Design review of a minibinder against an SNase domain nuclease

The target, a nuclease (SNase domain-containing protein) from the Rhizobium/Agrobacterium group: MIGAMIICASLTAVDGDTVKCDGQNMRLLGHGVVDVRGIDTPEVGIHAKCEKERKLALIAKRHLADLIRDKRIKIEAKGIDDFDRPLVNLYLPDGREIGQILLRDGTAREWRPGSKNDWCK

The starting design, a minibinder of 75 residues: MSPLERFADFLERYPRDADEFDRYLDGVFDFRRSLASRRRRARRFARAMERFYRRHPGPRDEALAAARAIRRLLQ

Co-folded model of the target and the binder:
Amino acid sequence: MIGAMIICASLTAVDGDTVKCDGQNMRLLGHGVVDVRGIDTPEVGIHAKCEKERKLALIAKRHLADLIRDKRIKIEAKGIDDFDRPLVNLYLPDGREIGQILLRDGTAREWRPGSKNDWCK
Amino acid sequence: MSPLERFADFLERYPRDADEFDRYLDGVFDFRRSLASRRRRARRFARAMERFYRRHPGPRDEALAAARAIRRLLQ
């Protein structure tokens, strides 16, 4: 079990790799290393660059929402991203880290600084 | 490329098929339904896509792989 963690009163999926914890957007790091590697999912809504990306983004968001709904999710802060959002790992009650589940299930890709996933190609 | 990505690439070129897939996804992720009901719907997705592509051109293997991937999301 990882060290001190917090639990939100309200936790919802914003997209496939972002949650809102009591009004605060937080980005999933996903069993990565801050500034070295993490995870990425397609952008929802108007930020998607094509219909393929929009569809994959909705699947990814729904999957994250399903994983966190009605569960006591523990949140571990790991750092801050380039947009001043907390970078976090999320853990299911059984200890599994959600970012690894997203990679295993194919709704997220590995991400590295300076690289850009193209979900439309 | 994941099975979902491969099938989504096909669906971008085929709007009718994309509409059908969206209807199945809406049911699979309808959180008002029990998990058992959503799992049954995901299993039926593969059969529905198989029946559809028996009569129509399209990537049957990609559709079935996508259906299996959707089922895995519920496990």
């Amino acid at each position: 079990m990882i060290g001190a963690m917090i639990i939100c009163a309200s936790l919802t999926a914003v997209d496939g790799d972002t949650v809102k914890c009591d009004g605060q957007n937080m980005r999933l790091l996903g069993h990565g290393v801050v500034d070295v590697r993490g995870i990425d999912t397609p952008e929802v809504g108007i930020h998607a660059k094509c219909e393929k990306e929009r569809k994959l983004a909705l699947i990814a968001k729904r999957h994250l929402a399903d994983l966190i709904r009605d569960k006591r999710i523990k949140i571990e802060a790991k750092g801050i991203d380039d947009f001043d959002r907390p970078l976090v790992n999320l853990y299911l009650p059984d200890g599994r880290e959600i970012g690894q589940i997203l990679l295993r299930d194919g709704t997220a890709r590995e991400w590295r600084p300076g690289s850009k996933n193209d979900w439309c190609k | 490329m994941s099975p979902l990505e491969r099938f989504a690439d096909f669906l971008e070129r085929y709007p009718r098929d994309a509409d059908e897939f969206d209807r199945y996804l809406d049911g699979v992720f309808d959180f008002r339904r029990s998990l058992a009901s959503r799992r049954r719907r995901a299993r039926r997705f593969a059969r529905a896509m198989e029946r559809f592509y028996r009569r129509h051109p399209g990537p049957r293997d990609e559709a079935l792989a996508a259906a299996r991937a959707i089922r895995r999301l519920l496990q």

The site centres on a target helix that presents Lys52, Lys55 and Arg62 around the nonpolar Leu56 and Ile59, then continues through His63, Ala65 and Asp66 toward Arg69 in a loop. Target Asp105, Thr107, Arg109 and Trp119 complete the surface covered by the four-helix binder. All structures and outcomes here are computed, not measured, with each effect judged by comparing modelled interfaces. Each design is made from and compared with the reference, meaning the best design so far.

The first design combines Leu4Arg and Asp22Arg, and predicted binding is greatly reduced. In the starting binder, Leu4 on helix 1 only grazes target Leu56 and Ile59, while Asp22 on helix 2 forms a salt bridge with target Lys55. The variant cannot be placed reliably on the target. Positive charge beside a nonpolar patch or opposite a lysine could each be responsible.

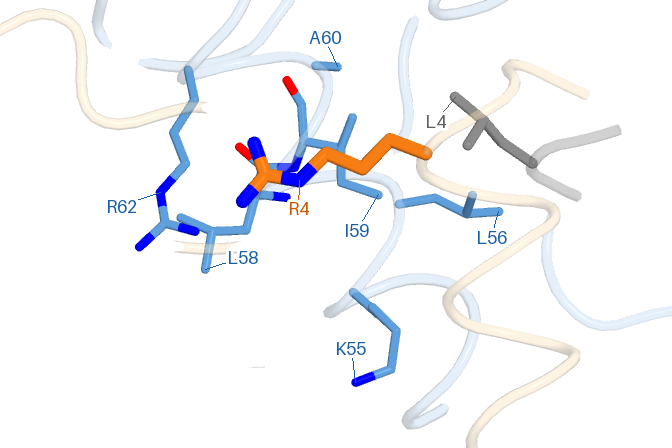
Leu4Arg overlaid on the reference pose near target Leu56 and Ile59, with the old side chain gray, the new one orange and target residues blue. Only one of the repeated predictions is pictured each time, with dashes for its possible hydrogen bonds; the discussion ignores those that don't recur across predictions.

Phe31Trp with Leu74Arg also reduces predicted binding sharply. Binder Phe31, in a loop, rests against target Ala65, Asp66 and Arg69, and Leu74 on helix 4 brushes target Asp66. No dependable complex emerges after the change. The larger indole may not fit where the phenyl ring sits, though the arginine could contribute too.

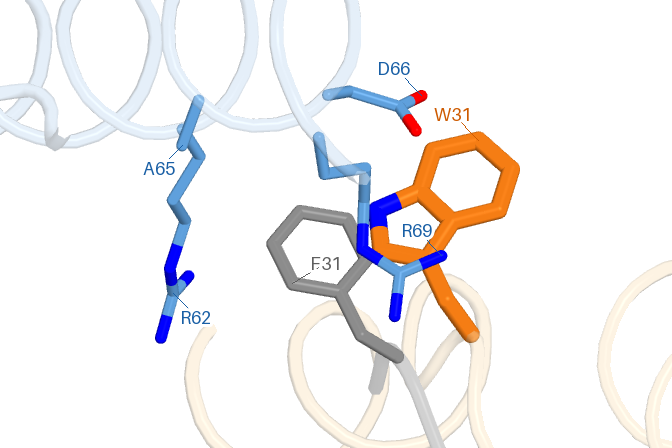
Phe31Trp overlaid on the reference pose, with target Ala65, Asp66 and Arg69.

With Phe31Pro alone, predicted binding is reduced. Proline still reaches target Arg69 but gives up Ala65 and Asp66, probably because its small ring cannot cover the same surface. New contacts from binder Ser2 to target Gly106 and from binder Arg72 to target Asp105 do not make up the difference.

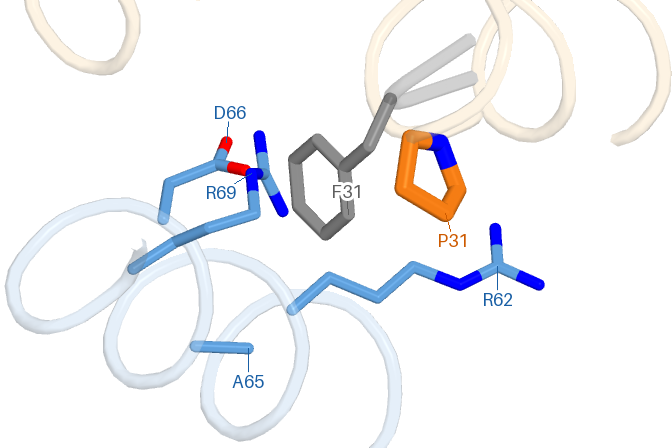
Phe31Pro beside target Ala65, Asp66 and Arg69.

Glu5Trp brings a large reduction in predicted binding. The glutamate on helix 1 lies against target Leu56 and Trp119 and forms a salt bridge with Arg109. With tryptophan, the binder's position becomes uncertain. Losing the charge pair and crowding its surroundings are both plausible causes.

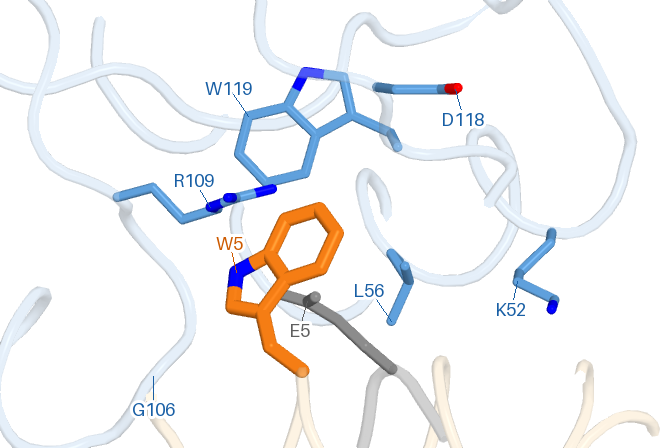
Glu5Trp among target Leu56, Arg109 and Trp119.

Glu12Gln improves predicted binding. On helix 1, Glu12 leans on target Lys52, whereas Gln12 hardly reaches it. Elsewhere, binder Ser2 settles against target Gly106 and hydrogen bonds to its backbone. Removing a negative charge near target Glu51 may let the helix sit more comfortably, although the contacts do not establish this. This design becomes the reference.

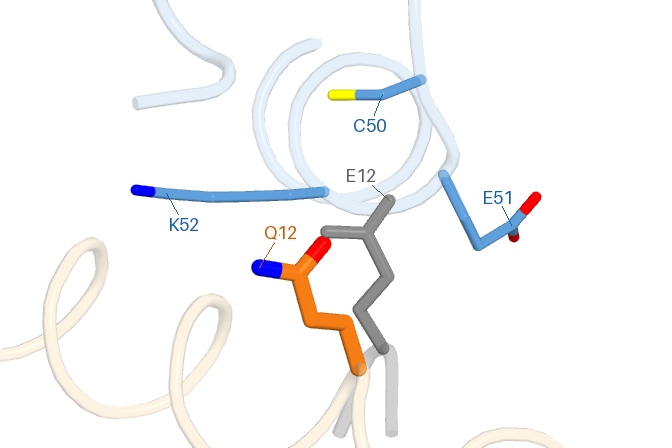
Glu12Gln beside target Cys50, Glu51 and Lys52.

When Asp9Arg and Asp26Arg are made together, predicted binding is strongly reduced. Binder Asp9 on helix 1 pairs with target Lys52, and Asp26 on helix 2 with target Arg62. Both substitutions put a positive charge opposite another, a likely reason that the variant finds no convincing placement, but their separate costs are unknown.

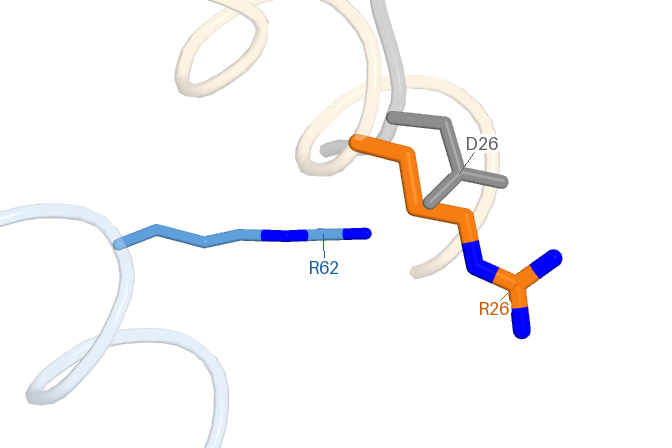
Asp26Arg overlaid on the reference pose, with target Arg62.

The design carrying Phe29Trp and Leu73Gly shows much reduced predicted binding. In the reference, Phe29 on helix 2 lies along target Arg62, and Leu73 on helix 4 meets target His63 and Asp105. The new complex is too uncertain to read. Glycine removes a packing side chain and tends to loosen helices, while tryptophan demands extra room, so either could be at fault.

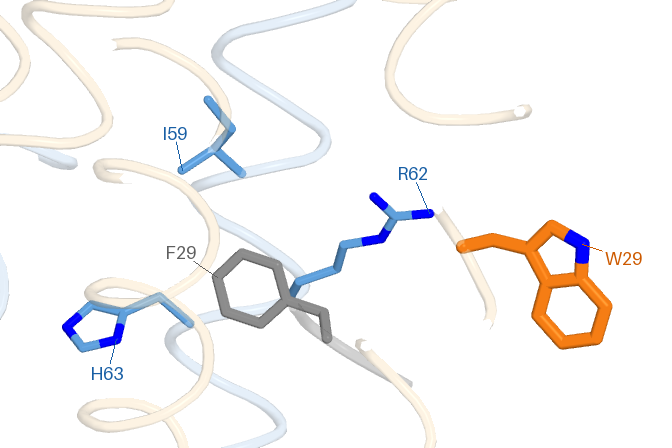
Phe29Trp overlaid on the reference pose, with target Ile59, Arg62 and His63.

Leu4Met plus Asp22Trp reduces predicted binding by a wide margin. Binder Leu4 has only glancing contact with target Leu56, Ile59, Asp105 and Thr107, while Asp22 supplies the salt bridge to target Lys55. The variant has no trustworthy bound arrangement. Methionine is the milder change, so suspicion falls on the lost aspartate, though this pair cannot prove it.

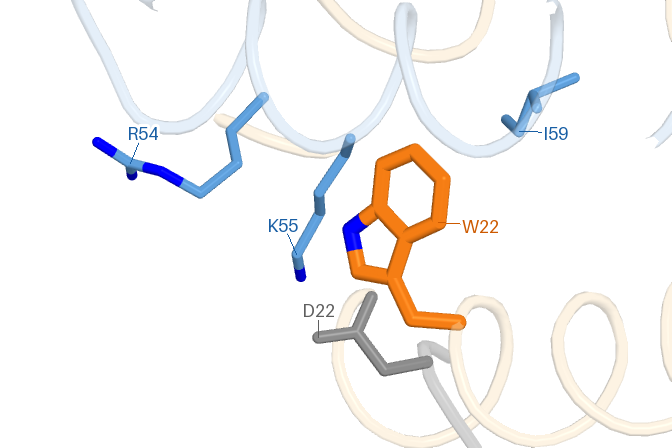
Asp22Trp near target Arg54, Lys55 and Ile59.

With Leu25His and Phe31Lys, predicted binding is again greatly reduced. Leu25 on binder helix 2 covers target Ile59, and binder Phe31 spans target Ala65, Asp66 and Arg69. How the variant would dock is unresolved. Histidine brings polarity to a hydrophobic contact and lysine brings positive charge toward Arg69, and both seem poor matches.

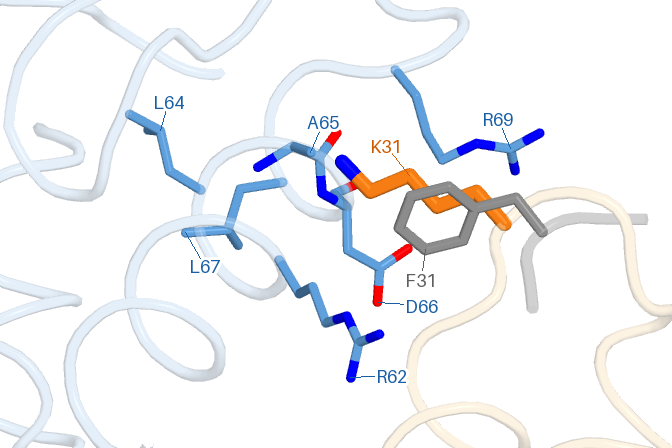
Phe31Lys overlaid on the reference pose, with target Ala65, Asp66 and Arg69.

Combining Asp9Trp with Arg72Lys leaves predicted binding severely reduced. The reference has salt bridges from binder Asp9 to target Lys52 and from binder Arg72, on helix 4, to target Asp105. The variant's contacts cannot be assigned with confidence. Tryptophan cannot replace the first charge pair, and lysine keeps the charge for the second but changes its reach.

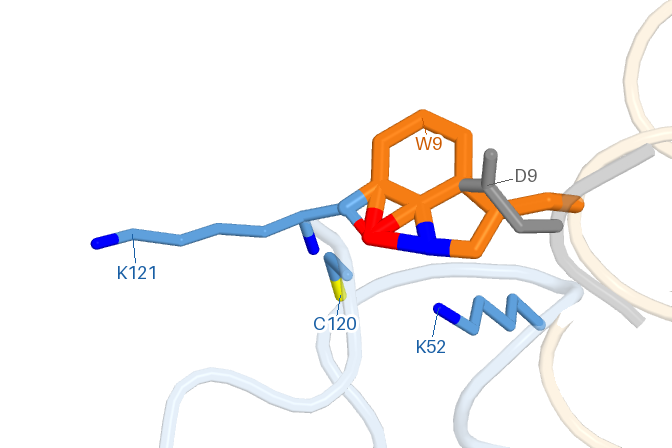
Asp9Trp near target Lys52, Cys120 and Lys121.

Ser2Asn together with Ser37Glu gives improved predicted binding. In the binder's opening loop, Asn2 keeps the serine's contact with target Gly106, including the hydrogen bond to its backbone. Position 37 on helix 3 has no lasting contact with the target before or after. Binder Phe21 regains contact with target Lys55 and binder Leu73 with target Thr107, while binder Glu5 leaves target Trp119. This suggests a small shift in seating that cannot be credited to either substitution alone. Both are carried into the new reference.

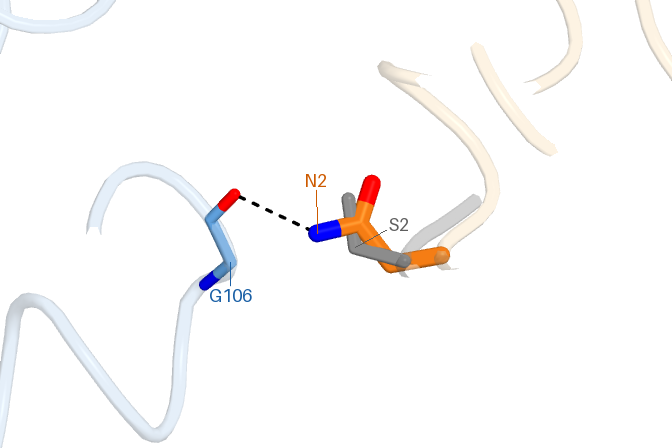
Ser2Asn beside target Gly106.

Phe31Pro, tried on this reference, reduces predicted binding. As before, proline retains only target Arg69 from the patch that phenylalanine covers. Binder Gln12, Phe21 and Leu73 also lose their respective contacts with target Lys52, Lys55 and Thr107, while binder Arg72 comes to rest on target Asp105. The loop change appears to be felt across the interface.

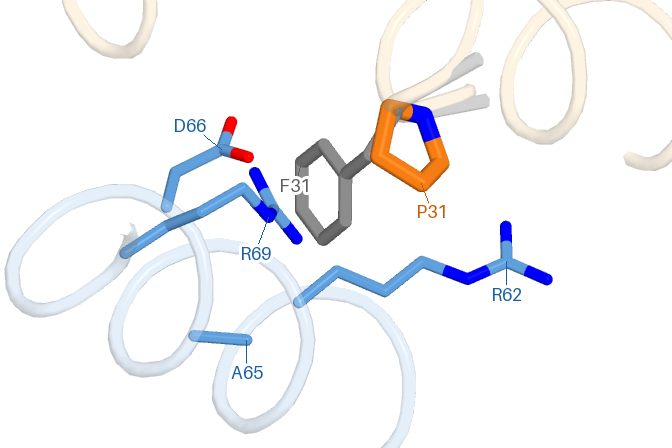
Phe31Pro with target Arg62, Ala65, Asp66 and Arg69.

For Leu25Ile with Phe29Val, predicted binding is heavily reduced. These neighbours on binder helix 2 ordinarily meet target Ile59 and Arg62, and the variant adopts no well-defined position. Hydrophobic character alone is apparently not enough. Both replacements are beta-branched, which suits a helix less well, and valine is much shorter than phenylalanine.

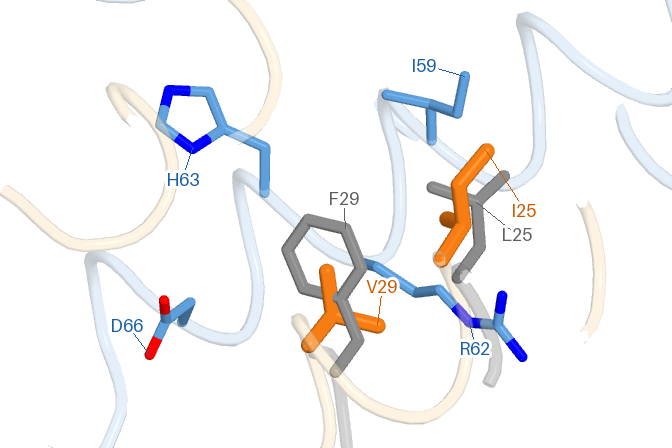
Leu25Ile and Phe29Val overlaid on the reference pose, with target Ile59, Arg62 and His63.

Asp22Trp on its own greatly reduces predicted binding. The binder loses the carboxylate that pairs with target Lys55, and its placement becomes unreliable. This substitution is therefore damaging without Leu4Met. Together with the earlier design containing Asp22Arg, it suggests that the position needs a small acidic side chain.

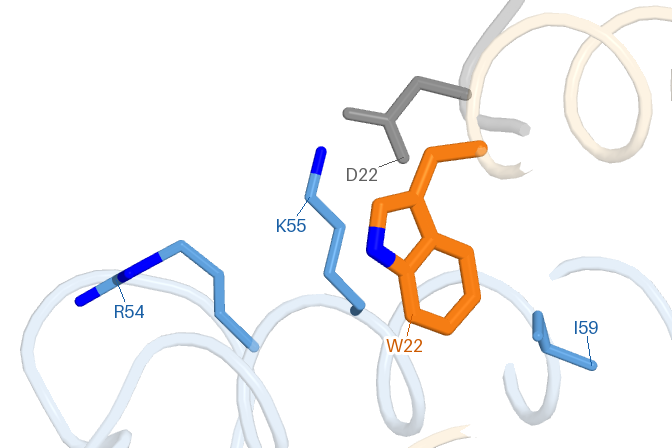
Asp22Trp beside target Arg54, Lys55 and Ile59.

With Phe7Tyr, predicted binding is improved. Neither residue at this helix 1 position makes persistent contact with the target, so the contacts do not explain the gain. An effect of the added hydroxyl on the binder's own fold is possible. Tyr7 is kept, and this design becomes the reference.

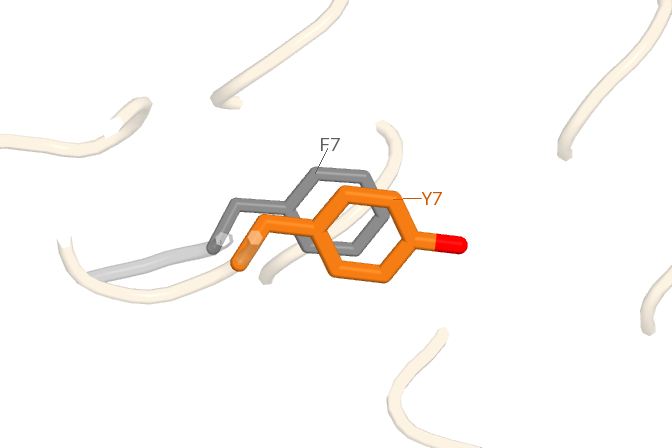
Phe7Tyr, with no target residue close enough to be drawn.

Adding Phe31Pro to the Tyr7 design reduces predicted binding, this time by a large amount. The loop again lets go of target Ala65 and Asp66 while holding Arg69, and binder Phe21 loses target Lys55. The same local loss in three backgrounds supports a role for the phenyl ring, although proline's restricted backbone may matter too.

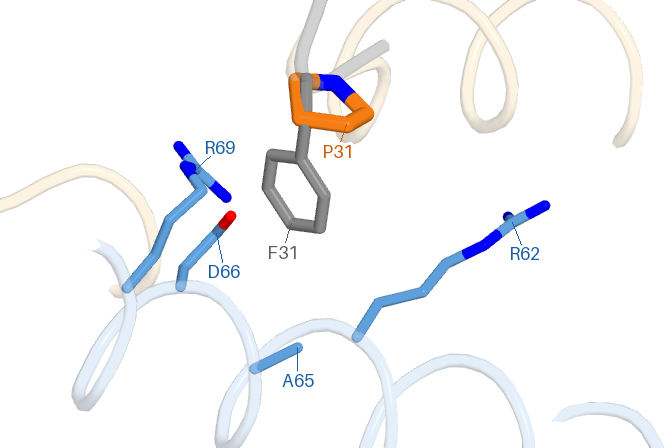
Phe31Pro near target Ala65, Asp66 and Arg69.

Asn2Gln paired with Phe31Leu sharply reduces predicted binding. Binder Gln2 loses the hydrogen bond to the backbone of target Gly106, perhaps because it is too long. Binder Leu31 touches target Arg69 and adds a backbone hydrogen bond to it, but leaves Ala65 and Asp66 uncovered. Either loss could account for the result.

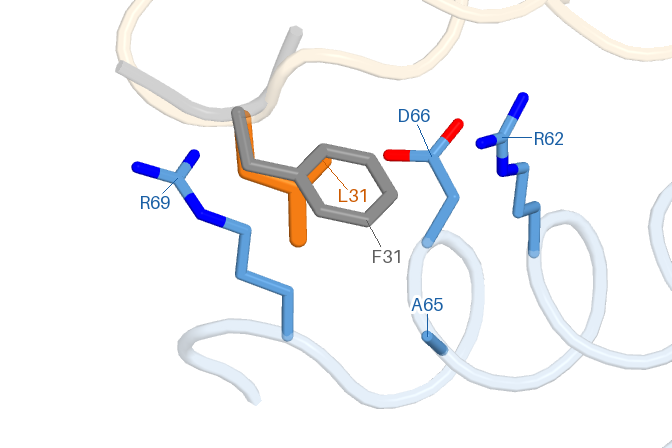
Phe31Leu beside target Ala65, Asp66 and Arg69.

After Asp19Pro, predicted binding is greatly reduced. Asp19 on binder helix 2 has no stable partner on the target, yet the variant cannot be docked with any certainty. Proline lacks a backbone amide hydrogen and may distort the helix that presents binder Asp22, Leu25, Asp26 and Phe29.

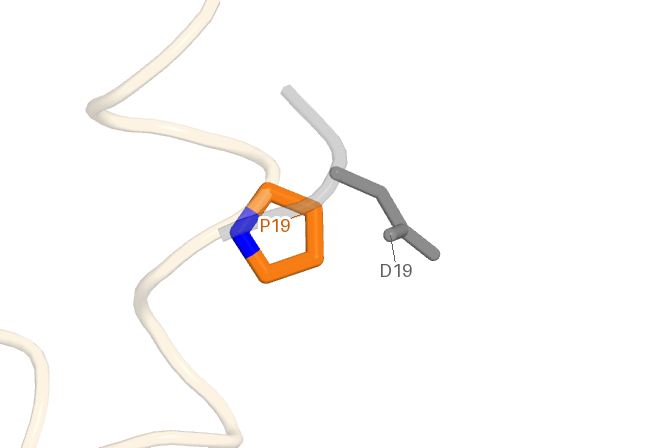
Asp19Pro, with no target residue near enough to be shown.

Gln12Glu with Phe31Pro strongly reduces predicted binding. In the reference, binder Gln12 lies against target Glu51 and Lys52, whereas the restored glutamate hydrogen bonds to the Lys52 backbone. Binder Pro31 again keeps only target Arg69, and binder Phe21 loses target Lys55. Proline alone already causes a large reduction in this background, so the glutamate's share is unclear.

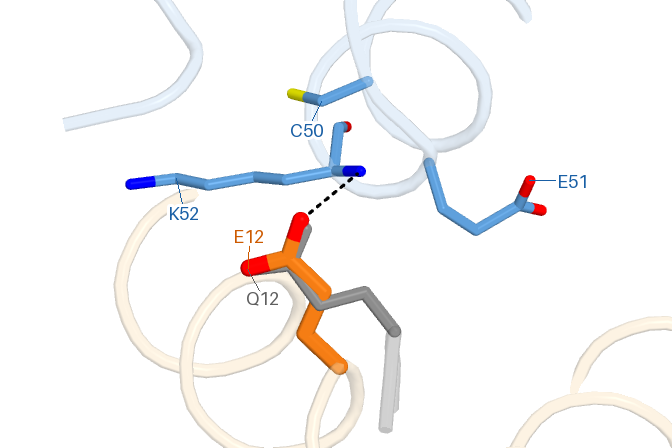
Gln12Glu beside target Cys50, Glu51 and Lys52.

The best design overall carries Ser2Asn, Phe7Tyr, Glu12Gln and Ser37Glu. Its predicted binding is greatly improved over the start, and its interface is modelled with confidence.

Its sequence: MNPLERYADFLQRYPRDADEFDRYLDGVFDFRRSLAERRRRARRFARAMERFYRRHPGPRDEALAAARAIRRLLQ

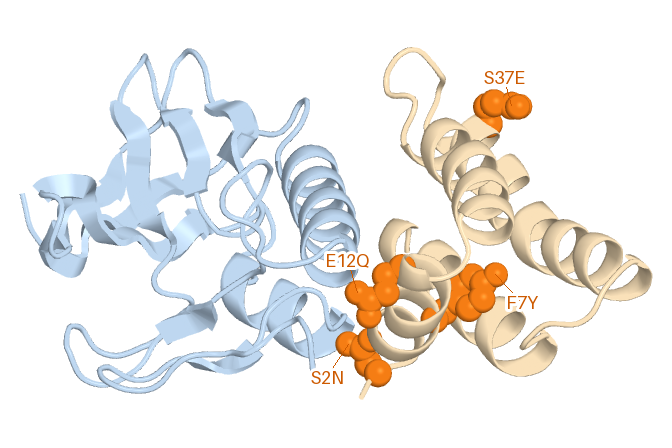
The whole final complex, with the target pale blue, the binder pale orange and the side chains that differ from the start as orange spheres.

The predictions favor a binder that answers this target's basic residues with acidic ones: Glu5 for target Arg109, Asp9 for Lys52, Asp22 for Lys55 and Asp26 for Arg62. Single substitutions support Glu5 and Asp22, while the evidence for Asp9 and Asp26 comes from paired changes. Among these charges they favor closely fitted nonpolar side chains, with binder Leu25 on target Ile59, Phe29 along Arg62, Leu73 against His63, Asp105 and Thr107, and, best supported, Phe31 across Ala65, Asp66 and Arg69. Binder Ala8, Leu11, Phe21 and Ile70 add packing, and Arg38 pairs with target Asp66 despite lying close to target Arg69, but these positions are untested.

At the edges, the predictions favor neutral glutamine at binder position 12 and a short polar residue at position 2 that can hydrogen bond to the backbone of target Gly106. Away from the interface, they favor tyrosine at position 7. They argue against replacing the interface acids with arginine or tryptophan, resizing or adding polarity to the main nonpolar contacts, and placing proline at binder position 19 or 31.